Reading a minibinder interface one variant at a time

The surface this binder covers has two neighboring parts: a stretch of strands and loops with exposed leucines and backbone groups, and a helix displaying a tryptophan and an aspartate. It belongs to a DUF1840 domain-containing protein from Pseudomonadota.

Target sequence: MLYTFKSSSSADVLMLGDAAKNLIAIMGKDPTGTQGIVTVEQLPDAITRLRTAIDEDRARQAELERQRSEKDDIADREAGRTGMAAPVGLAQRAWPLLDMLETAHKDAVPVVWGV

The starting design is a 94-residue minibinder that meets this surface with two helices: SNFLSAEDQELEEELKELKRAMKKNWKRMRQIIIKYLKKHGDADVDSDPELRILIKRFLRMQAYQQMLFGGDPEFNLPVFKTMKELIRYARKNQ

Predicted complex (target, then binder):
Amino acid sequence: MLYTFKSSSSADVLMLGDAAKNLIAIMGKDPTGTQGIVTVEQLPDAITRLRTAIDEDRARQAELERQRSEKDDIADREAGRTGMAAPVGLAQRAWPLLDMLETAHKDAVPVVWGV
Amino acid sequence: SNFLSAEDQELEEELKELKRAMKKNWKRMRQIIIKYLKKHGDADVDSDPELRILIKRFLRMQAYQQMLFGGDPEFNLPVFKTMKELIRYARKNQ
Repeated sequence: MLYTFKSSSSADVLMLGDAAKNLIAIMGKDPTGTQGIVTVEQLPDAITRLRTAIDEDRARQAELERQRSEKDDIADREAGRTGMAAPVGLAQRAWPLLDMLETAHKDAVPVVWGV
Repeated sequence: SNFLSAEDQELEEELKELKRAMKKNWKRMRQIIIKYLKKHGDADVDSDPELRILIKRFLRMQAYQQMLFGGDPEFNLPVFKTMKELIRYARKNQ
């Protein structure tokens, strides 16, 4: 299932449903619906939630990198060659939506999906 | 073996749909930039903030697409390393 996030201030952000539902939940929105909105008034909270989650995930990934083996590196590189490959951190998966939210906040417009 | 589970087949179909939708979005964003440059002939990224915004949006979209599908032979779109490279391409393709 494909989700499309839209804002008048940005290019559309397209995402697979499981990734999209995770980010929707992080923003404090209902991940079980087919459509939703972050209003202009709600943008600061959604941005803060998403930034906090990214920071927490980045700290977790840095710890795992200290523990990773040569075998895991080889597997990650091989998986990366096939597209939706190697485990990418939340920062990489979320940054297009975070950028949309920040631009929407600056321009005082909402962010919507499912429409 | 090359045998895929039902869950792997479903994921493969969703990824194919995402690639197609992302190619369509790439073409749309390209056309927005081409249209802008046609209307504003000698616009330059260093002196035109609106052009700079459009170019940044395209390059951010490109970065996301390359993160997901870089090196995939079925996702063979032009990749631009600089703002000026993208503008040059867009002017050539008016």

Every structure and binding effect here comes from a predictive model's assessment of the complex, and none is measured. Each variant mutates the running best, initially the starting design, and mutated positions always belong to the binder.

Q: What happens with L to Y at position 15 and R to L at position 57? L15, in the first helix, grazes target L16. R57, in the second, rests against target S9 and S10 and hydrogen-bonds to the S9 backbone.

A: Computed binding drops sharply, and the model cannot place the binder reliably. Leucine cannot make arginine's hydrogen bond, though either mutation could be responsible.

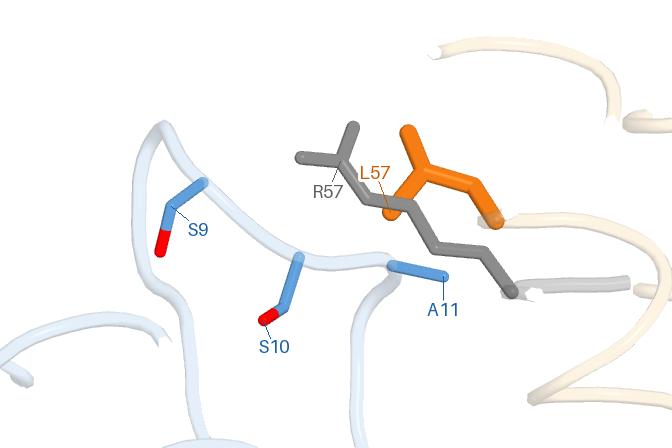
R to L at position 57 near target S9, S10 and A11, with the old side chain gray, the new one orange and target residues blue. In every panel, a dashed line is a polar contact in that particular model; some don't hold up in repeat predictions, and the text doesn't count them.

Q: What about L to M at position 15, beside target L16, with L to S at position 68, a second-helix site without lasting target contact?

A: This variant ranks lower. Its placement is uncertain, so contacts offer no explanation.

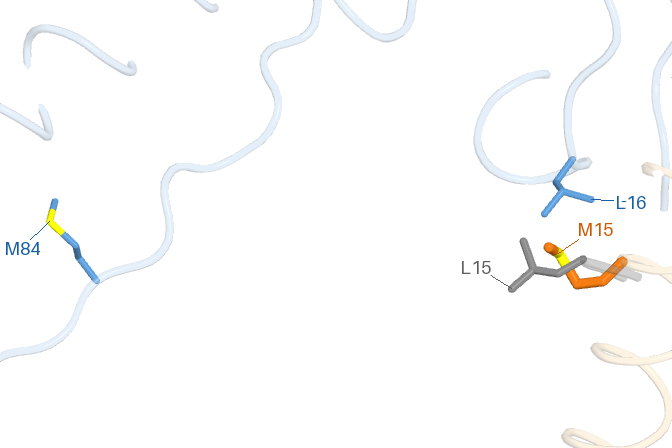
L to M at position 15, with target L16 and M84.

Q: Suppose L to F at position 68 comes with R to F at position 28, where arginine forms a salt bridge with target D12?

A: The calculation strongly disfavors the pair and finds no dependable arrangement. The lost charge or either bulky ring might be the cause.

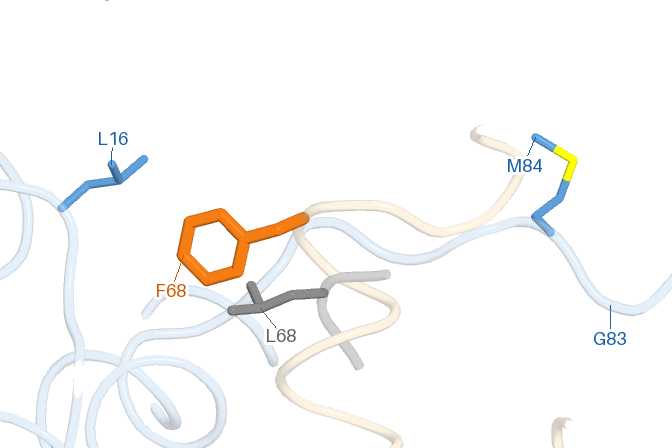
L to F at position 68, with target L16, G83 and M84.

Q: Binder L18 nestles among target L2, L14 and L16, while binder A63 lies against target W95. How do L to M at position 18 and A to L at position 63 fare?

A: They rank far lower, with no clear docking. Both sites may have little room for a different shape.

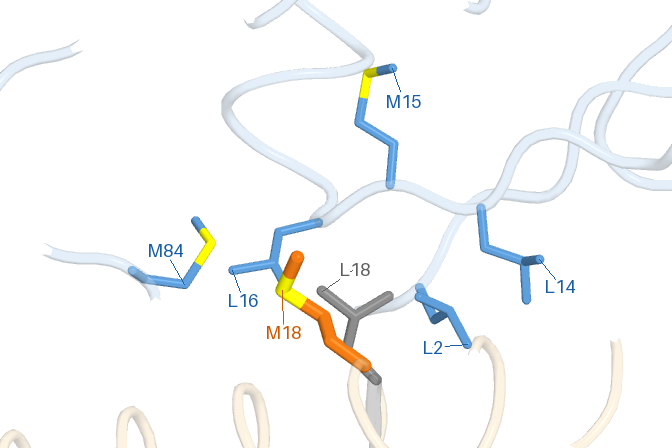
L to M at position 18, overlaid on the earlier pose, with target L2, L14 and L16.

Q: Does L to I at position 18, alone, suit those three target leucines?

A: It is predicted to diminish binding greatly, and the pose is uncertain. Isoleucine is equally greasy but branches nearer the backbone, suggesting that shape matters here.

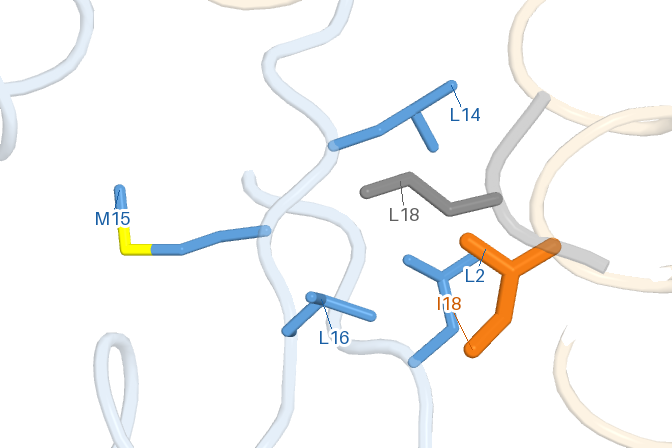
L to I at position 18, with target L2, L14 and L16.

Q: And L to E at position 18, in the same leucine cluster?

A: Computed binding falls steeply, without a trustworthy complex. Burying a charge among hydrocarbon side chains is probably costly.

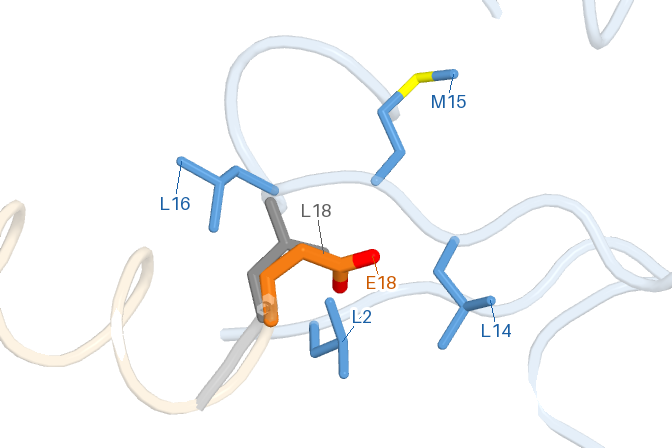
L to E at position 18, overlaid on the earlier pose, with target L2, L14 and L16.

Q: What follows from R to H at position 28 and Y to L at position 64? R28 pairs with target D12, while Y64 leans on target W95 and P96 and hydrogen-bonds to the L14 backbone.

A: By the model, this variant is much less likely to bind, and its position is unresolved. Both polar links may be lost, but their effects cannot be separated.

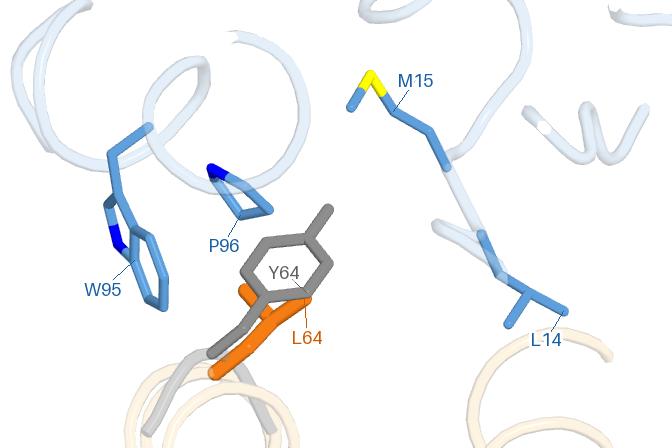
Y to L at position 64, overlaid on the earlier pose, with target L14, W95 and P96.

Q: Binder R60, in the second helix, touches target W95 and forms a salt bridge with D99. What does R to K at position 60 do?

A: It ranks higher and becomes the running best. Lysine keeps the contact and salt bridge with D99 but leaves W95, and binder M22 now meets target L14. The slimmer cation may let the helices settle more comfortably.

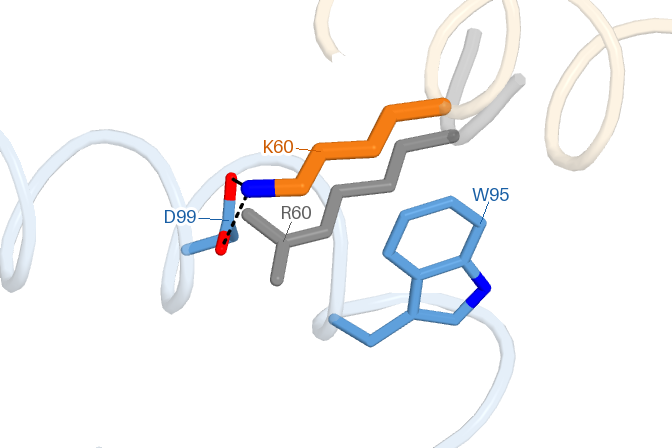
R to K at position 60, with target W95 and D99.

Q: With K60 in place, how does L to M at position 18 fare against target L2, L14 and L16?

A: Computed binding goes far down. Methionine keeps target L2 and L16 but trades L14 for M15, and binder E17 loses target L2. An unbranched chain seems to fill the cluster less well.

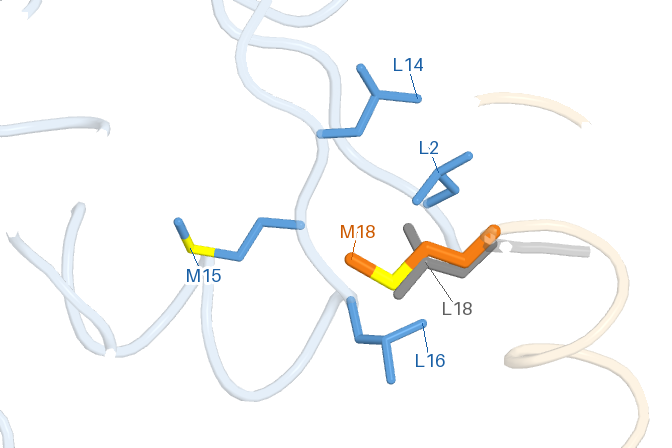
L to M at position 18, with target L2, L14, M15 and L16.

Q: What about A to I at position 21, which brushes target L2 and L14, plus R to T at position 57, which engages target S9 and S10?

A: The pair is heavily disfavored, with no reliable placement. Isoleucine could crowd the interface, or threonine could fall short of the loop.

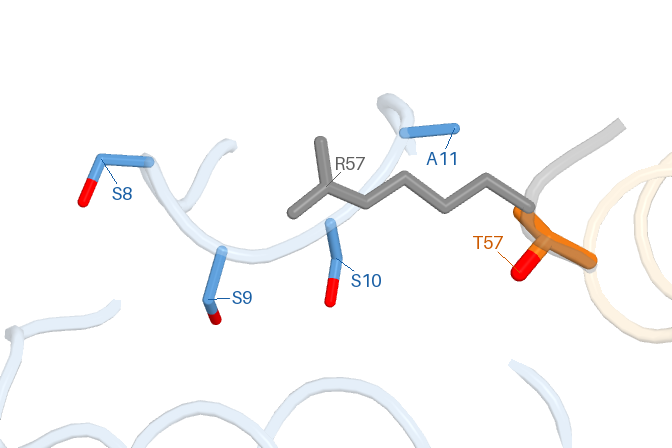
R to T at position 57, with target S8 through A11.

Q: Binder I55, in the second helix, makes no sustained contact with the target. Does I to A at position 55 matter?

A: It is predicted to boost binding and joins K60 in the running best. Alanine also stays off the target. Binder N25 regains the starting design's hydrogen bond to the target D12 backbone, while binder E17 loses target L2. The benefit is presumably indirect.

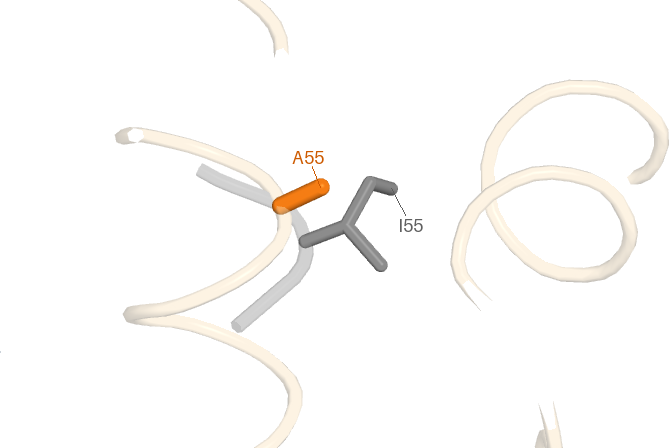
I to A at position 55, with no target residue close enough to draw.

Q: On this new background, what comes of L to M at position 18, amid the three target leucines?

A: It ranks far lower, and the model settles on no convincing pose. The preference for leucine's shape apparently persists.

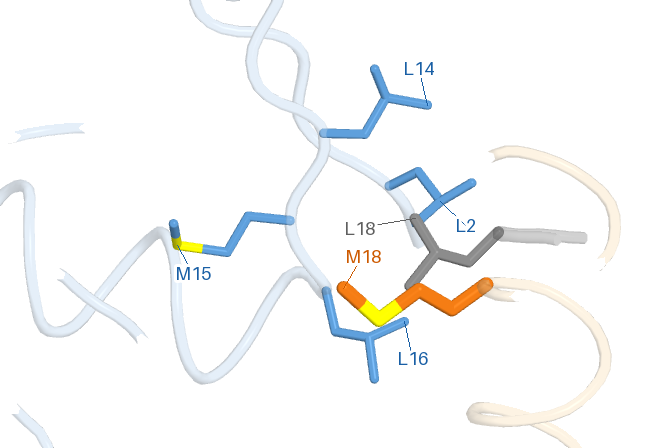
L to M at position 18, with target L2, L14 and L16.

Q: Binder L15 now sits against target L16. What does L to F at position 15 change?

A: Computed binding is about level, so leucine stays. Phenylalanine touches the same residue, and its extra bulk seems to add little.

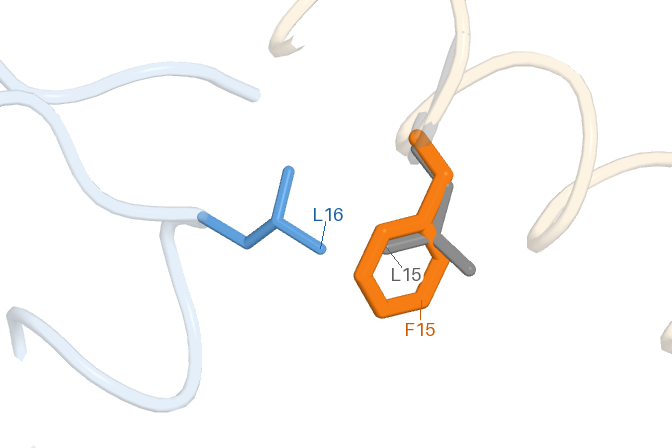
L to F at position 15, with target L16.

Q: How about M to N at position 67, where the second helix contacts target Q92 and W95?

A: Predicted binding weakens greatly. Asparagine only skims Q92, and binder N25 loses its bond to target D12. A short polar side chain probably cannot cover this patch.

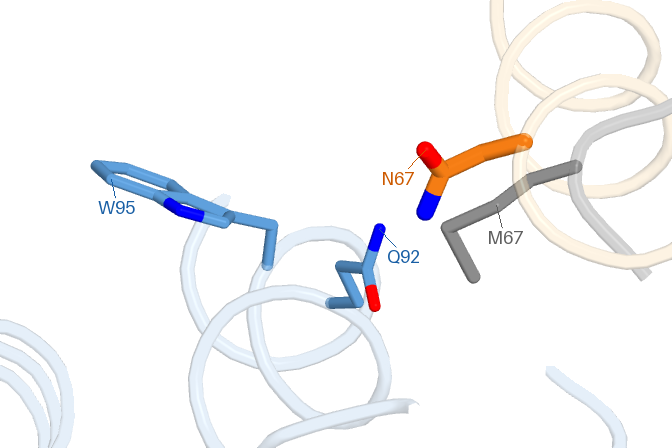
M to N at position 67, with target Q92 and W95.

Q: What if A to G at position 21, near target L2 and L14, accompanies Y to T at position 64, which spans target L14, W95 and P96?

A: The calculation strongly disfavors this variant and leaves its docking in doubt. Glycine may loosen the helix, and threonine lacks tyrosine's reach.

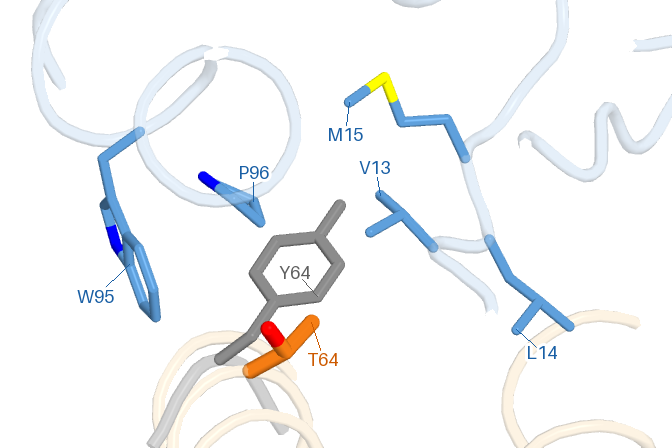
Y to T at position 64, overlaid on the earlier pose, with target L14, W95 and P96.

Q: Binder E13, in the first helix, has no regular target partner. What is the effect of E to K at position 13?

A: The charge reversal ranks lower. Lysine finds no partner either, so contacts do not explain the result.

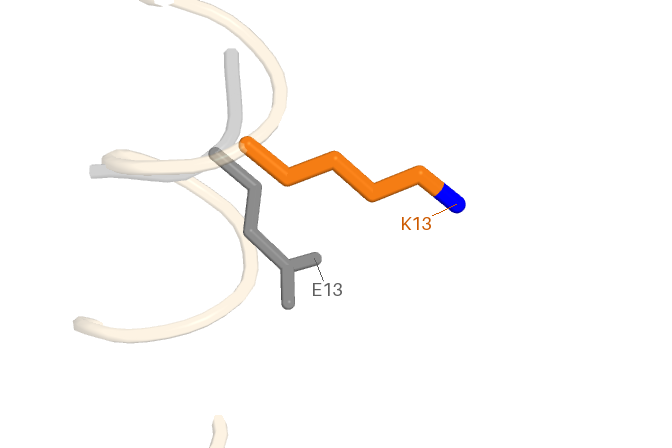
E to K at position 13, with no target residue close enough to draw.

Q: How does L to M at position 18, in the leucine cluster, combine with M to R at position 67, against target Q92 and W95?

A: Binding becomes much less likely by the model, with no secure pose. Given its showing alone, M18 could be enough to explain this.

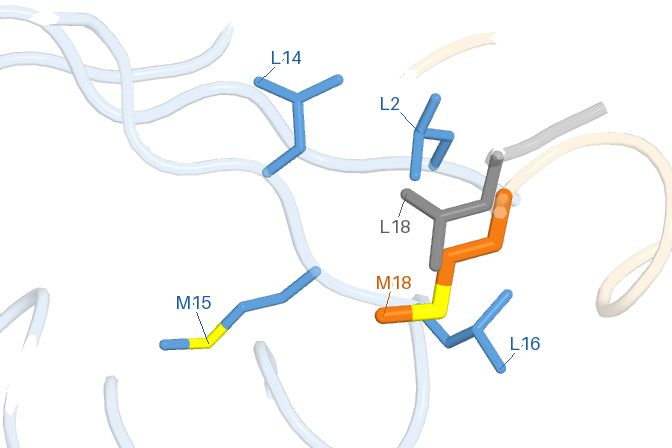
L to M at position 18, with target L2, L14 and L16.

Q: What about N to Q at position 25 and M to E at position 29, both in the first helix? N25 hydrogen-bonds to the target D12 backbone and touches L14, while M29 rests on target A11.

A: Computed binding goes up, and both mutations enter the running best. Q25 keeps the hydrogen bond but leaves L14, and E29 still meets A11. Binder R57 shifts from target S9 to A11, and binder R28 loses its salt bridge with D12. The fit along this loop may improve, but neither mutation can be credited alone.

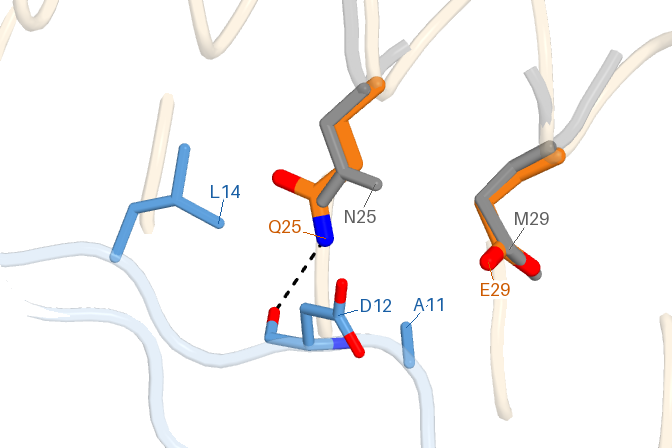
N to Q at position 25 and M to E at position 29, with target A11, D12 and L14.

Q: Binder Y64 bonds to the target L14 backbone and lies against W95 and P96. What does Y to L at position 64 do by itself?

A: It ranks far lower. Leucine still contacts W95 and P96 but cannot make the hydrogen bond, and binder E29 loses target A11. Greasy contact alone appears insufficient here.

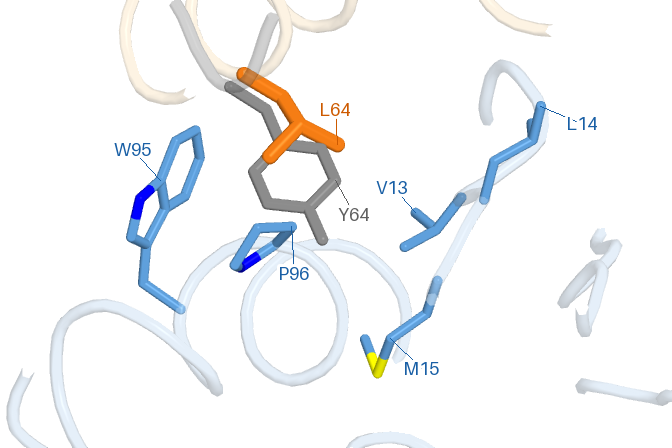
Y to L at position 64, with target L14, W95 and P96.

The overall best carries R to K at position 60, I to A at position 55, N to Q at position 25 and M to E at position 29. It ranks far above the start, with a confidently predicted interface.

Final sequence: SNFLSAEDQELEEELKELKRAMKKQWKRERQIIIKYLKKHGDADVDSDPELRILAKRFLKMQAYQQMLFGGDPEFNLPVFKTMKELIRYARKNQ

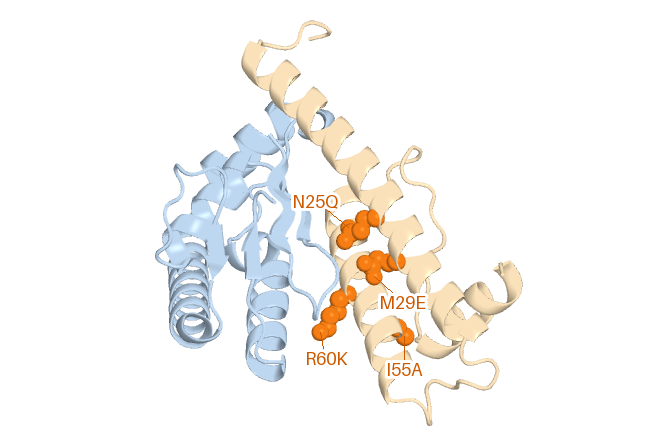
The final complex, with the target pale blue, the binder pale orange and side chains that differ from the start as orange spheres.

Against this target, the predictions favor a leucine at binder position 18, fitted among target L2, L14 and L16, and a tyrosine at 64 that links the target's L14 backbone to W95 and P96. Along the target helix, they prefer lysine to arginine at 60, opposite D99, and methionine to asparagine at 67. They also favor glutamine at 25 together with glutamate at 29 beside target A11 and D12, and alanine at 55, away from the interface. Position 15 accepts leucine or phenylalanine.

The predictions argue against methionine, isoleucine or glutamate at 18, leucine at 64 and lysine at 13. They lean toward keeping alanines at 21 and 63 and arginines at 28 and 57, though that evidence comes only from paired mutations.